The target is a transcriptional regulator of the GntR family.

Target sequence: MDIILLNTADQPIYQQIKMQIATQILSGALQQGKKLPSIRGLAKELKISVITTKRAYEDLENEGFIDTVPGKGSFVSARDQSQFKKQRIKEIQAKLTEIIEESKQYDMTLEQMIHLVKKVYTREN

Starting minibinder sequence: SRAEEERAYRRKAAELQRLQAMSDILQAMYKEAERRRRALGGSDGPEARRIDRELRILRRKLAPIFARQRELNREIMEIEERLEAQ

Co-folded model of the target and the binder:
């Protein structure tokens, strides 16, 4: 499980943790039933307070991404995440709309835009 | 001194939680303003300028709150480490 915290981000630390774990669950990188690190273990690894890590896990549980079993820990939920995924895709579409409107100011054609999307999506080195 | 550390911990934890609640509200307002701005597209009219001003005001309010949250998180972590070592 990979988490990268940004010190000057436009988000609180707990929100960064929540979103990164949620993204890994939705992508399948964290499979259903996978055990997450303990709150104390993750707090120590990330060098942050237990309160902040606890808030991130509480948000994940409230949003249906994880289930906490007393005495055993927190686990990736088996519940259907399709509505959350649909909302995230809708937000991606909104951002893409903004990019397309800007590209039209530079007279970019649909074919040129498709070429750029393919290039970025395939992540060239 | 352990009692003094536990009181400091509770005070700082309560402040952090209050700031988290405040920033949650302001962030929700920011996301809604962003949605309204996107609905206008590339428009530059009076309503677009009003929303852009609202977004700037919200960012100005959020920045010091996020900074204080980071400071409190570090201070609380240091107290947690000292209490755990006892």
């Amino acid at each position: 499980m990979d988490i990268i915290l940004l010190n000057t981000a436009d988000q609180p630390i707990y929100q960064q943790i929540k979103m990164q774990i949620a993204t890994q669950i939705l992508s399948g990188a964290l499979q259903q039933g996978k055990k997450l690190p303990s709150i104390r273990g993750l707090a120590k690894e990330l060098k942050i307070s237990v309160i902040t890590t606890k808030r991130a896990y509480e948000d994940l549980e409230n949003e249906g991404f994880i289930d906490t079993v007393p005495g055993k820990g927190s686990f990736v939920s088996a519940r259907d995440q399709s509505q959350f995924k649909k909302q995230r895709i809708k937000e991606i579409q909104a951002k893409l709309t903004e990019i397309i409107e800007e590209s039209k100011q530079y007279d970019m054609t649909l074919e040129q835009m498709i070429h750029l999307v393919k290039k970025v999506y395939t992540r060239e080195n | 001194s352990r009692a003094e550390e536990e009181r400091a911990y509770r005070r700082k934890a309560a402040e952090l939680q209050r700031l988290q609640a405040m920033s949650d509200i302001l962030q929700a307002m920011y996301k809604e303003a962003e949605r309204r701005r996107r609905a206008l597209g590339g428009s530059d009219g009076p309503e677009a300028r009003r929303i852009d001003r609202e977004l700037r005001i919200l960012r100005r309010k959020l920045a010091p709150i996020f900074a204080r949250q980071r400071e409190l998180n570090r201070e609380i972590m240091e107290i947690e480490e000292r209490l755990e070592a006892q």

All structures and outcomes here are computational predictions, untested by experiment.

Would you rate the binder mutation p.Gln20Met as positive, negative or null for affinity? Positive, the prediction says. In the binder's first helix, Gln20 rests against target Tyr14 and hydrogen-bonds to target Arg55. Methionine gives up that bond but lies against both residues, and binder Leu16 replaces Tyr9 against target Ile51. A nonpolar side chain may suit the target's aromatic ring better. Met20 is carried forward.

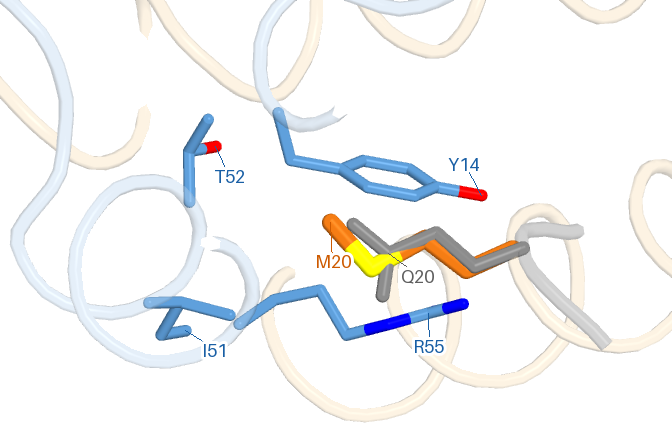
Binder p.Gln20Met, with the old side chain in gray, the new in orange, and target Tyr14, Ile51, Thr52 and Arg55 in blue. Throughout, dashed lines are the polar contacts of just the one model drawn; some don't hold up in repeat predictions, and the text doesn't count them.

Can you predict the consequence of p.Glu80Phe for target engagement? Weaker engagement is expected. Glu80, in the binder's second helix, touches target Ser49 and Val50 and hydrogen-bonds to the Val50 backbone. A phenyl ring cannot make that bond and finds no lasting contact, which probably explains the loss. Glu80 stays.

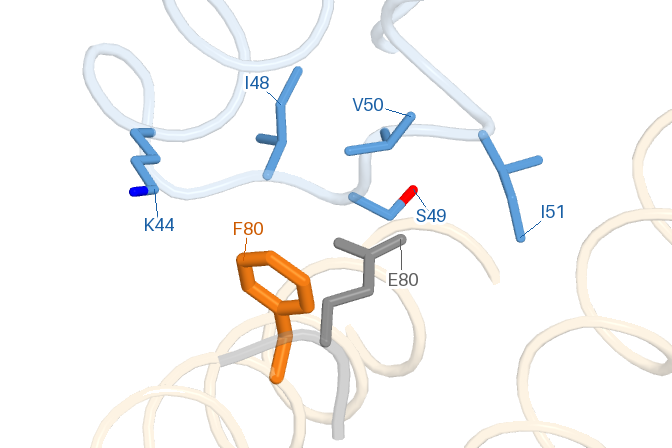
Binder p.Glu80Phe with target Ser49, Val50 and Ile51.

What happens to binding if we go with p.Asn73Ser? It is predicted to improve. At this second-helix position, serine gives up asparagine's packing against target Ile13 and Ile48 but keeps the hydrogen bonds to target Ser49 and Thr52. A bond between its backbone and that of Ser49 appears, as does one from binder Ser23 to target Tyr14. The polar contacts may fit together better, and Ser73 is adopted.

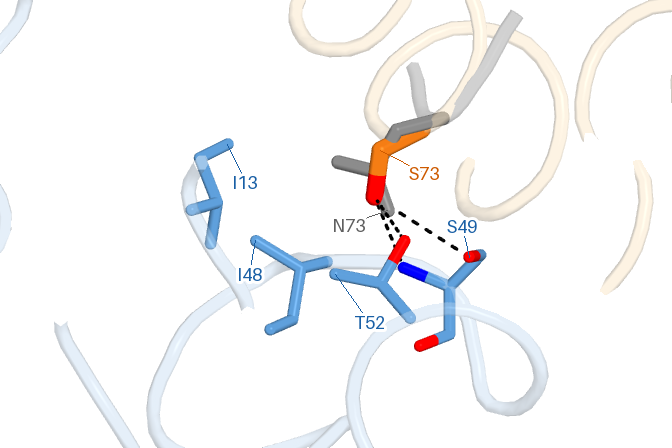
Binder p.Asn73Ser with target Ile13, Ile48, Ser49 and Thr52.

Compared with the best design so far, does the p.Asp24Ala version bind better? No, predicted binding declines sharply. Asp24, in the binder's first helix, forms a salt bridge with target Arg55, which the short, uncharged alanine hardly reaches. Binder Ser23 also loses its bond to target Tyr14, but the missing charge pair is the likelier cause. Asp24 stays.

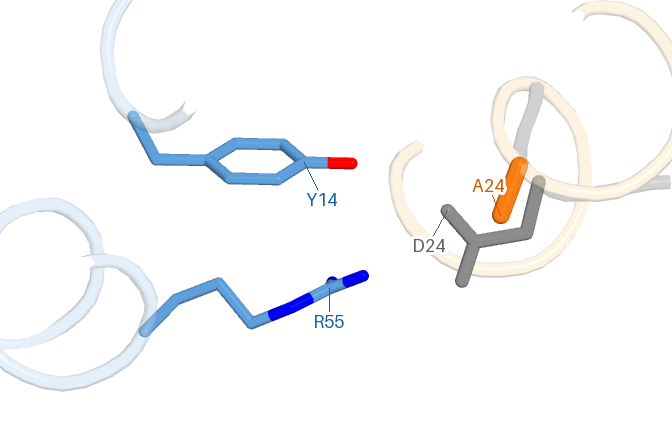
Binder p.Asp24Ala with target Tyr14 and Arg55.

Is the p.Phe66Arg variant a weaker or stronger partner for the target? Far weaker, by prediction. Phe66, in the binder's second helix, lies against the target loop at Asp10, Gln11 and Pro12. With arginine, the complex cannot be modelled reliably, so there are no new contacts to interpret. A flexible, charged chain is plausibly a poor substitute for a flat ring here. Phe66 is retained.

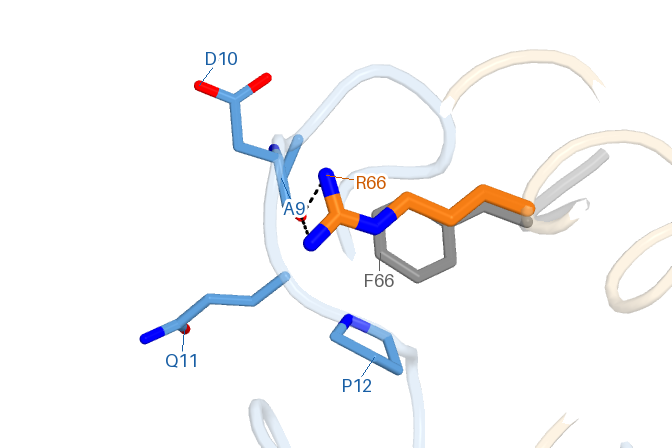
Binder p.Phe66Arg with target Asp10, Gln11 and Pro12.

Is p.Met77Tyr positive, negative or null for affinity? Positive, as computed. Met77, in the binder's second helix, meets target Lys47 and Ile48. Tyrosine keeps both and reaches target Lys44, although binder Ile76 loses contact with target Ile51. The ring may give the nonpolar parts of these side chains a broader surface to rest on. Tyr77 joins Met20 and Ser73 in the best design so far.

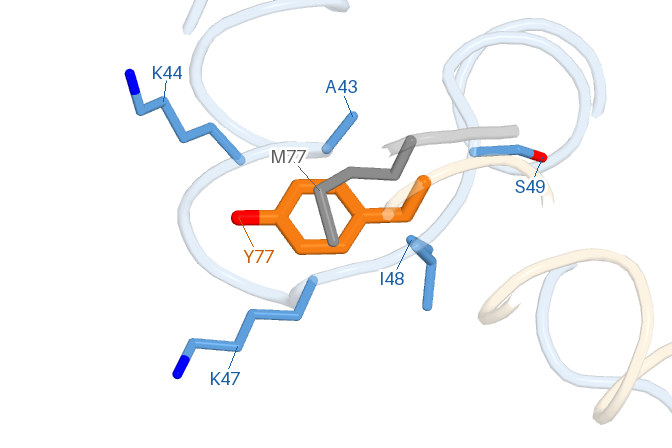
Binder p.Met77Tyr with target Lys44, Lys47 and Ile48.

What would you predict for target engagement after p.Gln69Leu? No real change is expected. Gln69, in the binder's second helix, only grazes target Pro12 and Tyr14. Leucine does the same, so its nonpolar surface seems to go unused. The mutation is set aside.

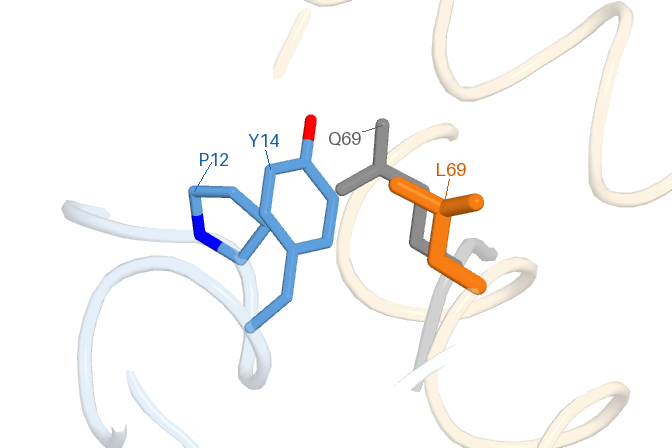
Binder p.Gln69Leu with target Pro12 and Tyr14.

What happens to binding with p.Arg74His? Nothing really; the prediction is roughly unchanged. Arg74, in the binder's second helix, brushes target Asn7, Leu46, Lys47 and Ile48. Histidine makes a hydrogen bond to the Lys47 backbone, perhaps worth little because water could serve equally well. Arg74 remains.

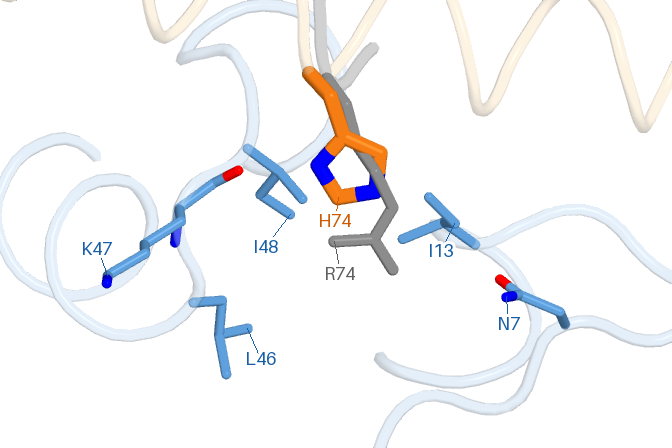
Binder p.Arg74His with target Asn7, Leu46, Lys47 and Ile48.

Does p.Tyr77His improve on the best design so far? No, modelled binding is on a par. Histidine loses target Lys44, keeps target Lys47 and Ile48, and hydrogen-bonds to the Ile48 backbone. Either ring seems able to cover this loop, and reaching Lys44 looks optional. Tyr77 stays.

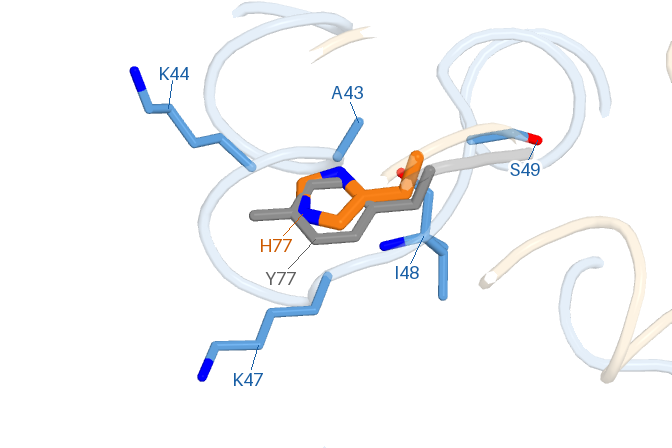
Binder p.Tyr77His with target Lys44, Lys47 and Ile48.

Does p.Phe66Tyr make a weaker or stronger partner? Neither, according to the prediction. Tyrosine covers target Asp10, Gln11 and Pro12 just as phenylalanine does. Together with the arginine step, this suggests that the ring matters and the hydroxyl adds little. The binder keeps Phe66.

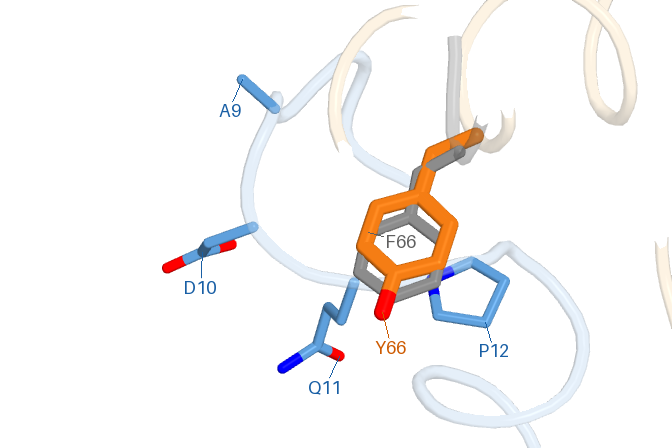
Binder p.Phe66Tyr with target Asp10, Gln11 and Pro12.

How would you rate p.Ser73Phe for affinity: positive, negative or null? Strongly negative, the prediction says. Phenylalanine presses against target Ile13 and Ile48, and its backbone still bonds to target Ser49, but serine's side-chain hydrogen bonds to target Ser49 and Thr52 disappear. Nonpolar packing apparently cannot repay that loss, so the mutation is dropped.

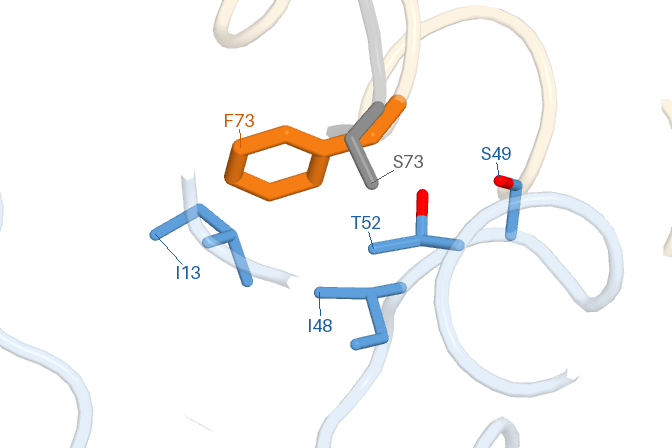
Binder p.Ser73Phe with target Ile13, Ile48, Ser49 and Thr52.

What consequence do you expect from p.Arg74Val? Predicted engagement holds steady. Arginine's several glancing contacts shrink to one, with target Lys47. Since histidine is also neutral, this position seems to contribute little. The binder keeps Arg74.

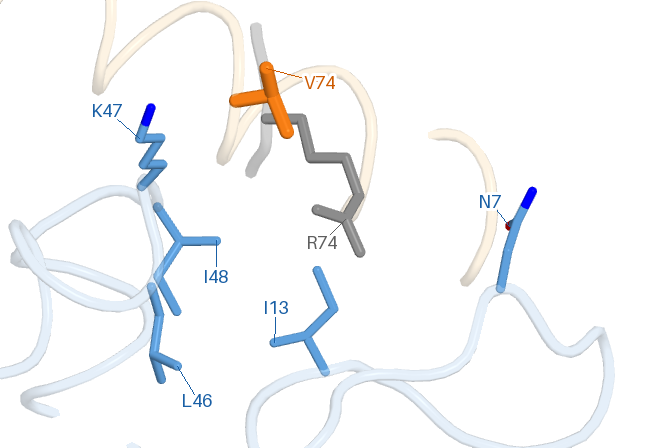
Binder p.Arg74Val with target Asn7, Leu46, Lys47 and Ile48.

What happens to binding if we choose p.Gly41His? It stays about the same in the prediction. Gly41 sits in the binder's loop with no persistent target contact, and histidine only skims target Glu101, probably too lightly to matter. The mutation is not kept.

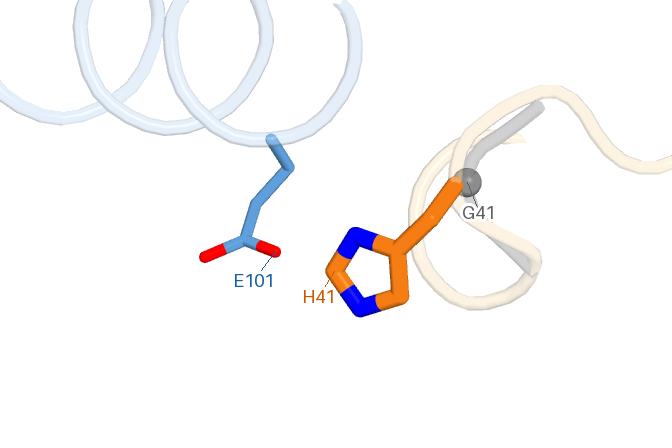
Binder p.Gly41His with target Glu101, the old binder overlaid on the new pose.

Against the best design so far, does the p.Met20Ile version bind better? No, computed binding is comparable. Isoleucine sits against target Tyr14 as methionine does, which supports the idea that nonpolar character matters more here than exact shape. Met20 remains in the binder.

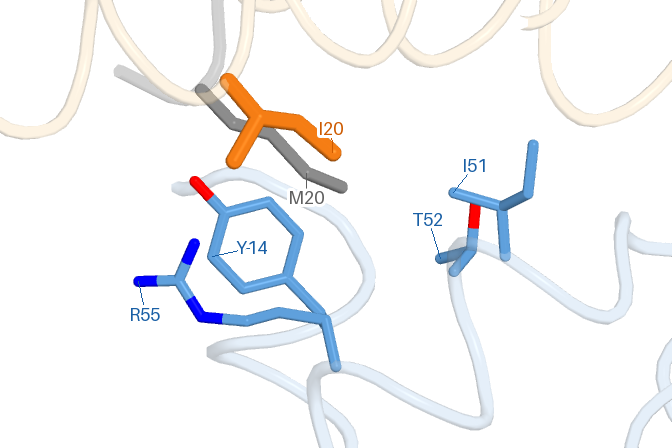
Binder p.Met20Ile with target Tyr14, Ile51, Thr52 and Arg55.

Is the p.Ser73Ile variant a weaker or stronger partner? Much weaker, as modelled. Isoleucine contacts target Ile13, Ile48 and Thr52 and preserves the backbone bond to target Ser49, but it cannot replace the bonds of serine's hydroxyl. Two differently shaped nonpolar residues now fare alike, pointing to those lost bonds as the cause. Ser73 stays.

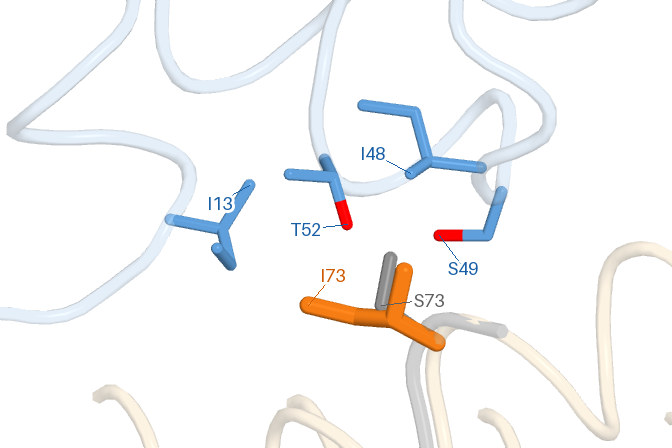
Binder p.Ser73Ile with target Ile13, Ile48, Ser49 and Thr52.

Would you call p.Gln69Met positive, negative or null for affinity? Null, by prediction. Methionine turns a faint contact with target Tyr14 into proper packing. Meanwhile, binder Ser23 loses its bond to that tyrosine and binder Glu80 its packing against target Val50, so gains and losses may cancel. Gln69 is retained.

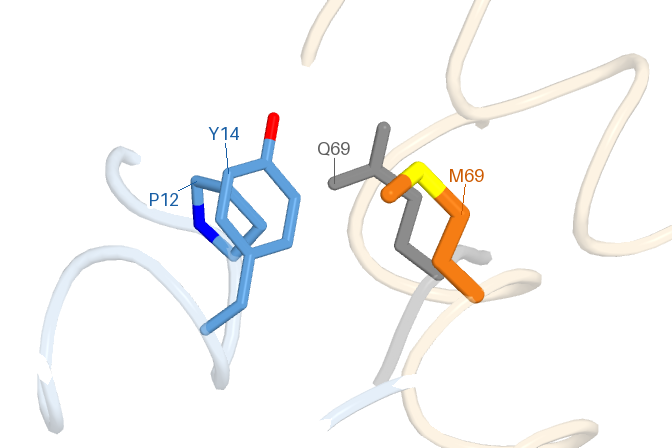
Binder p.Gln69Met with target Pro12 and Tyr14.

Can you predict what p.Ser73Asp does to target engagement? Little change is expected. Aspartate loses the backbone-to-backbone bond, but it keeps the side-chain hydrogen bonds to target Ser49 and Thr52 and nestles against target Ile13 and Ile48. Those bonds probably separate it from phenylalanine and isoleucine, since all three lose the link from binder Ser23 to target Tyr14. The contacts do not explain why aspartate matches serine when the similar asparagine falls short. Ser73 stays.

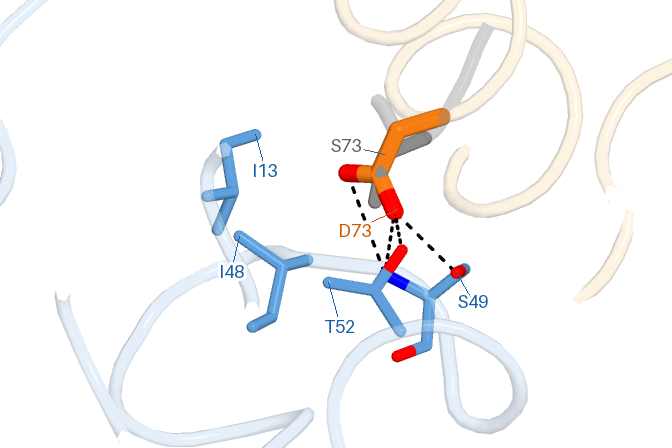
Binder p.Ser73Asp with target Ile13, Ile48, Ser49 and Thr52.

The best design overall is p.Gln20Met/p.Asn73Ser/p.Met77Tyr. It has a confidently modelled interface and is predicted to bind far better than the starting design.

Final sequence: SRAEEERAYRRKAAELQRLMAMSDILQAMYKEAERRRRALGGSDGPEARRIDRELRILRRKLAPIFARQRELSREIYEIEERLEAQ

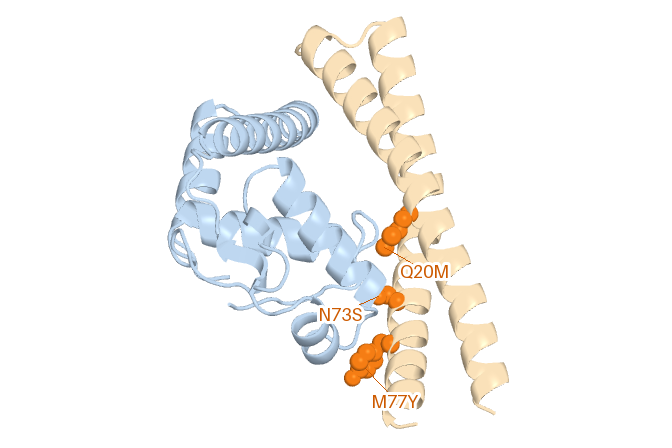
The final complex, with the target in pale blue, the binder in pale orange, and side chains that differ from the start as orange spheres.

On the binder's first helix, the predictions favor a nonpolar residue at position 20, methionine or isoleucine, against target Tyr14, and aspartate at 24 to pair with target Arg55. On the second helix, they favor phenylalanine or tyrosine at 66 over the target loop from Asp10 to Pro12, and serine or aspartate at 73 to hydrogen-bond with target Ser49 and Thr52. Further along, they favor tyrosine or histidine at 77 against target Lys47 and Ile48, and glutamate at 80 to bond with the backbone of target Val50.

The largest predicted losses come from alanine at binder position 24, arginine at 66, and bulky nonpolar residues at 73, and phenylalanine at 80 is also best avoided. The mutations tried at 41, 69 and 74 make little difference. Overall, the predictions favor improving the packing at 20 and 77 while preserving the ring at 66 and the polar contacts at 24, 73 and 80.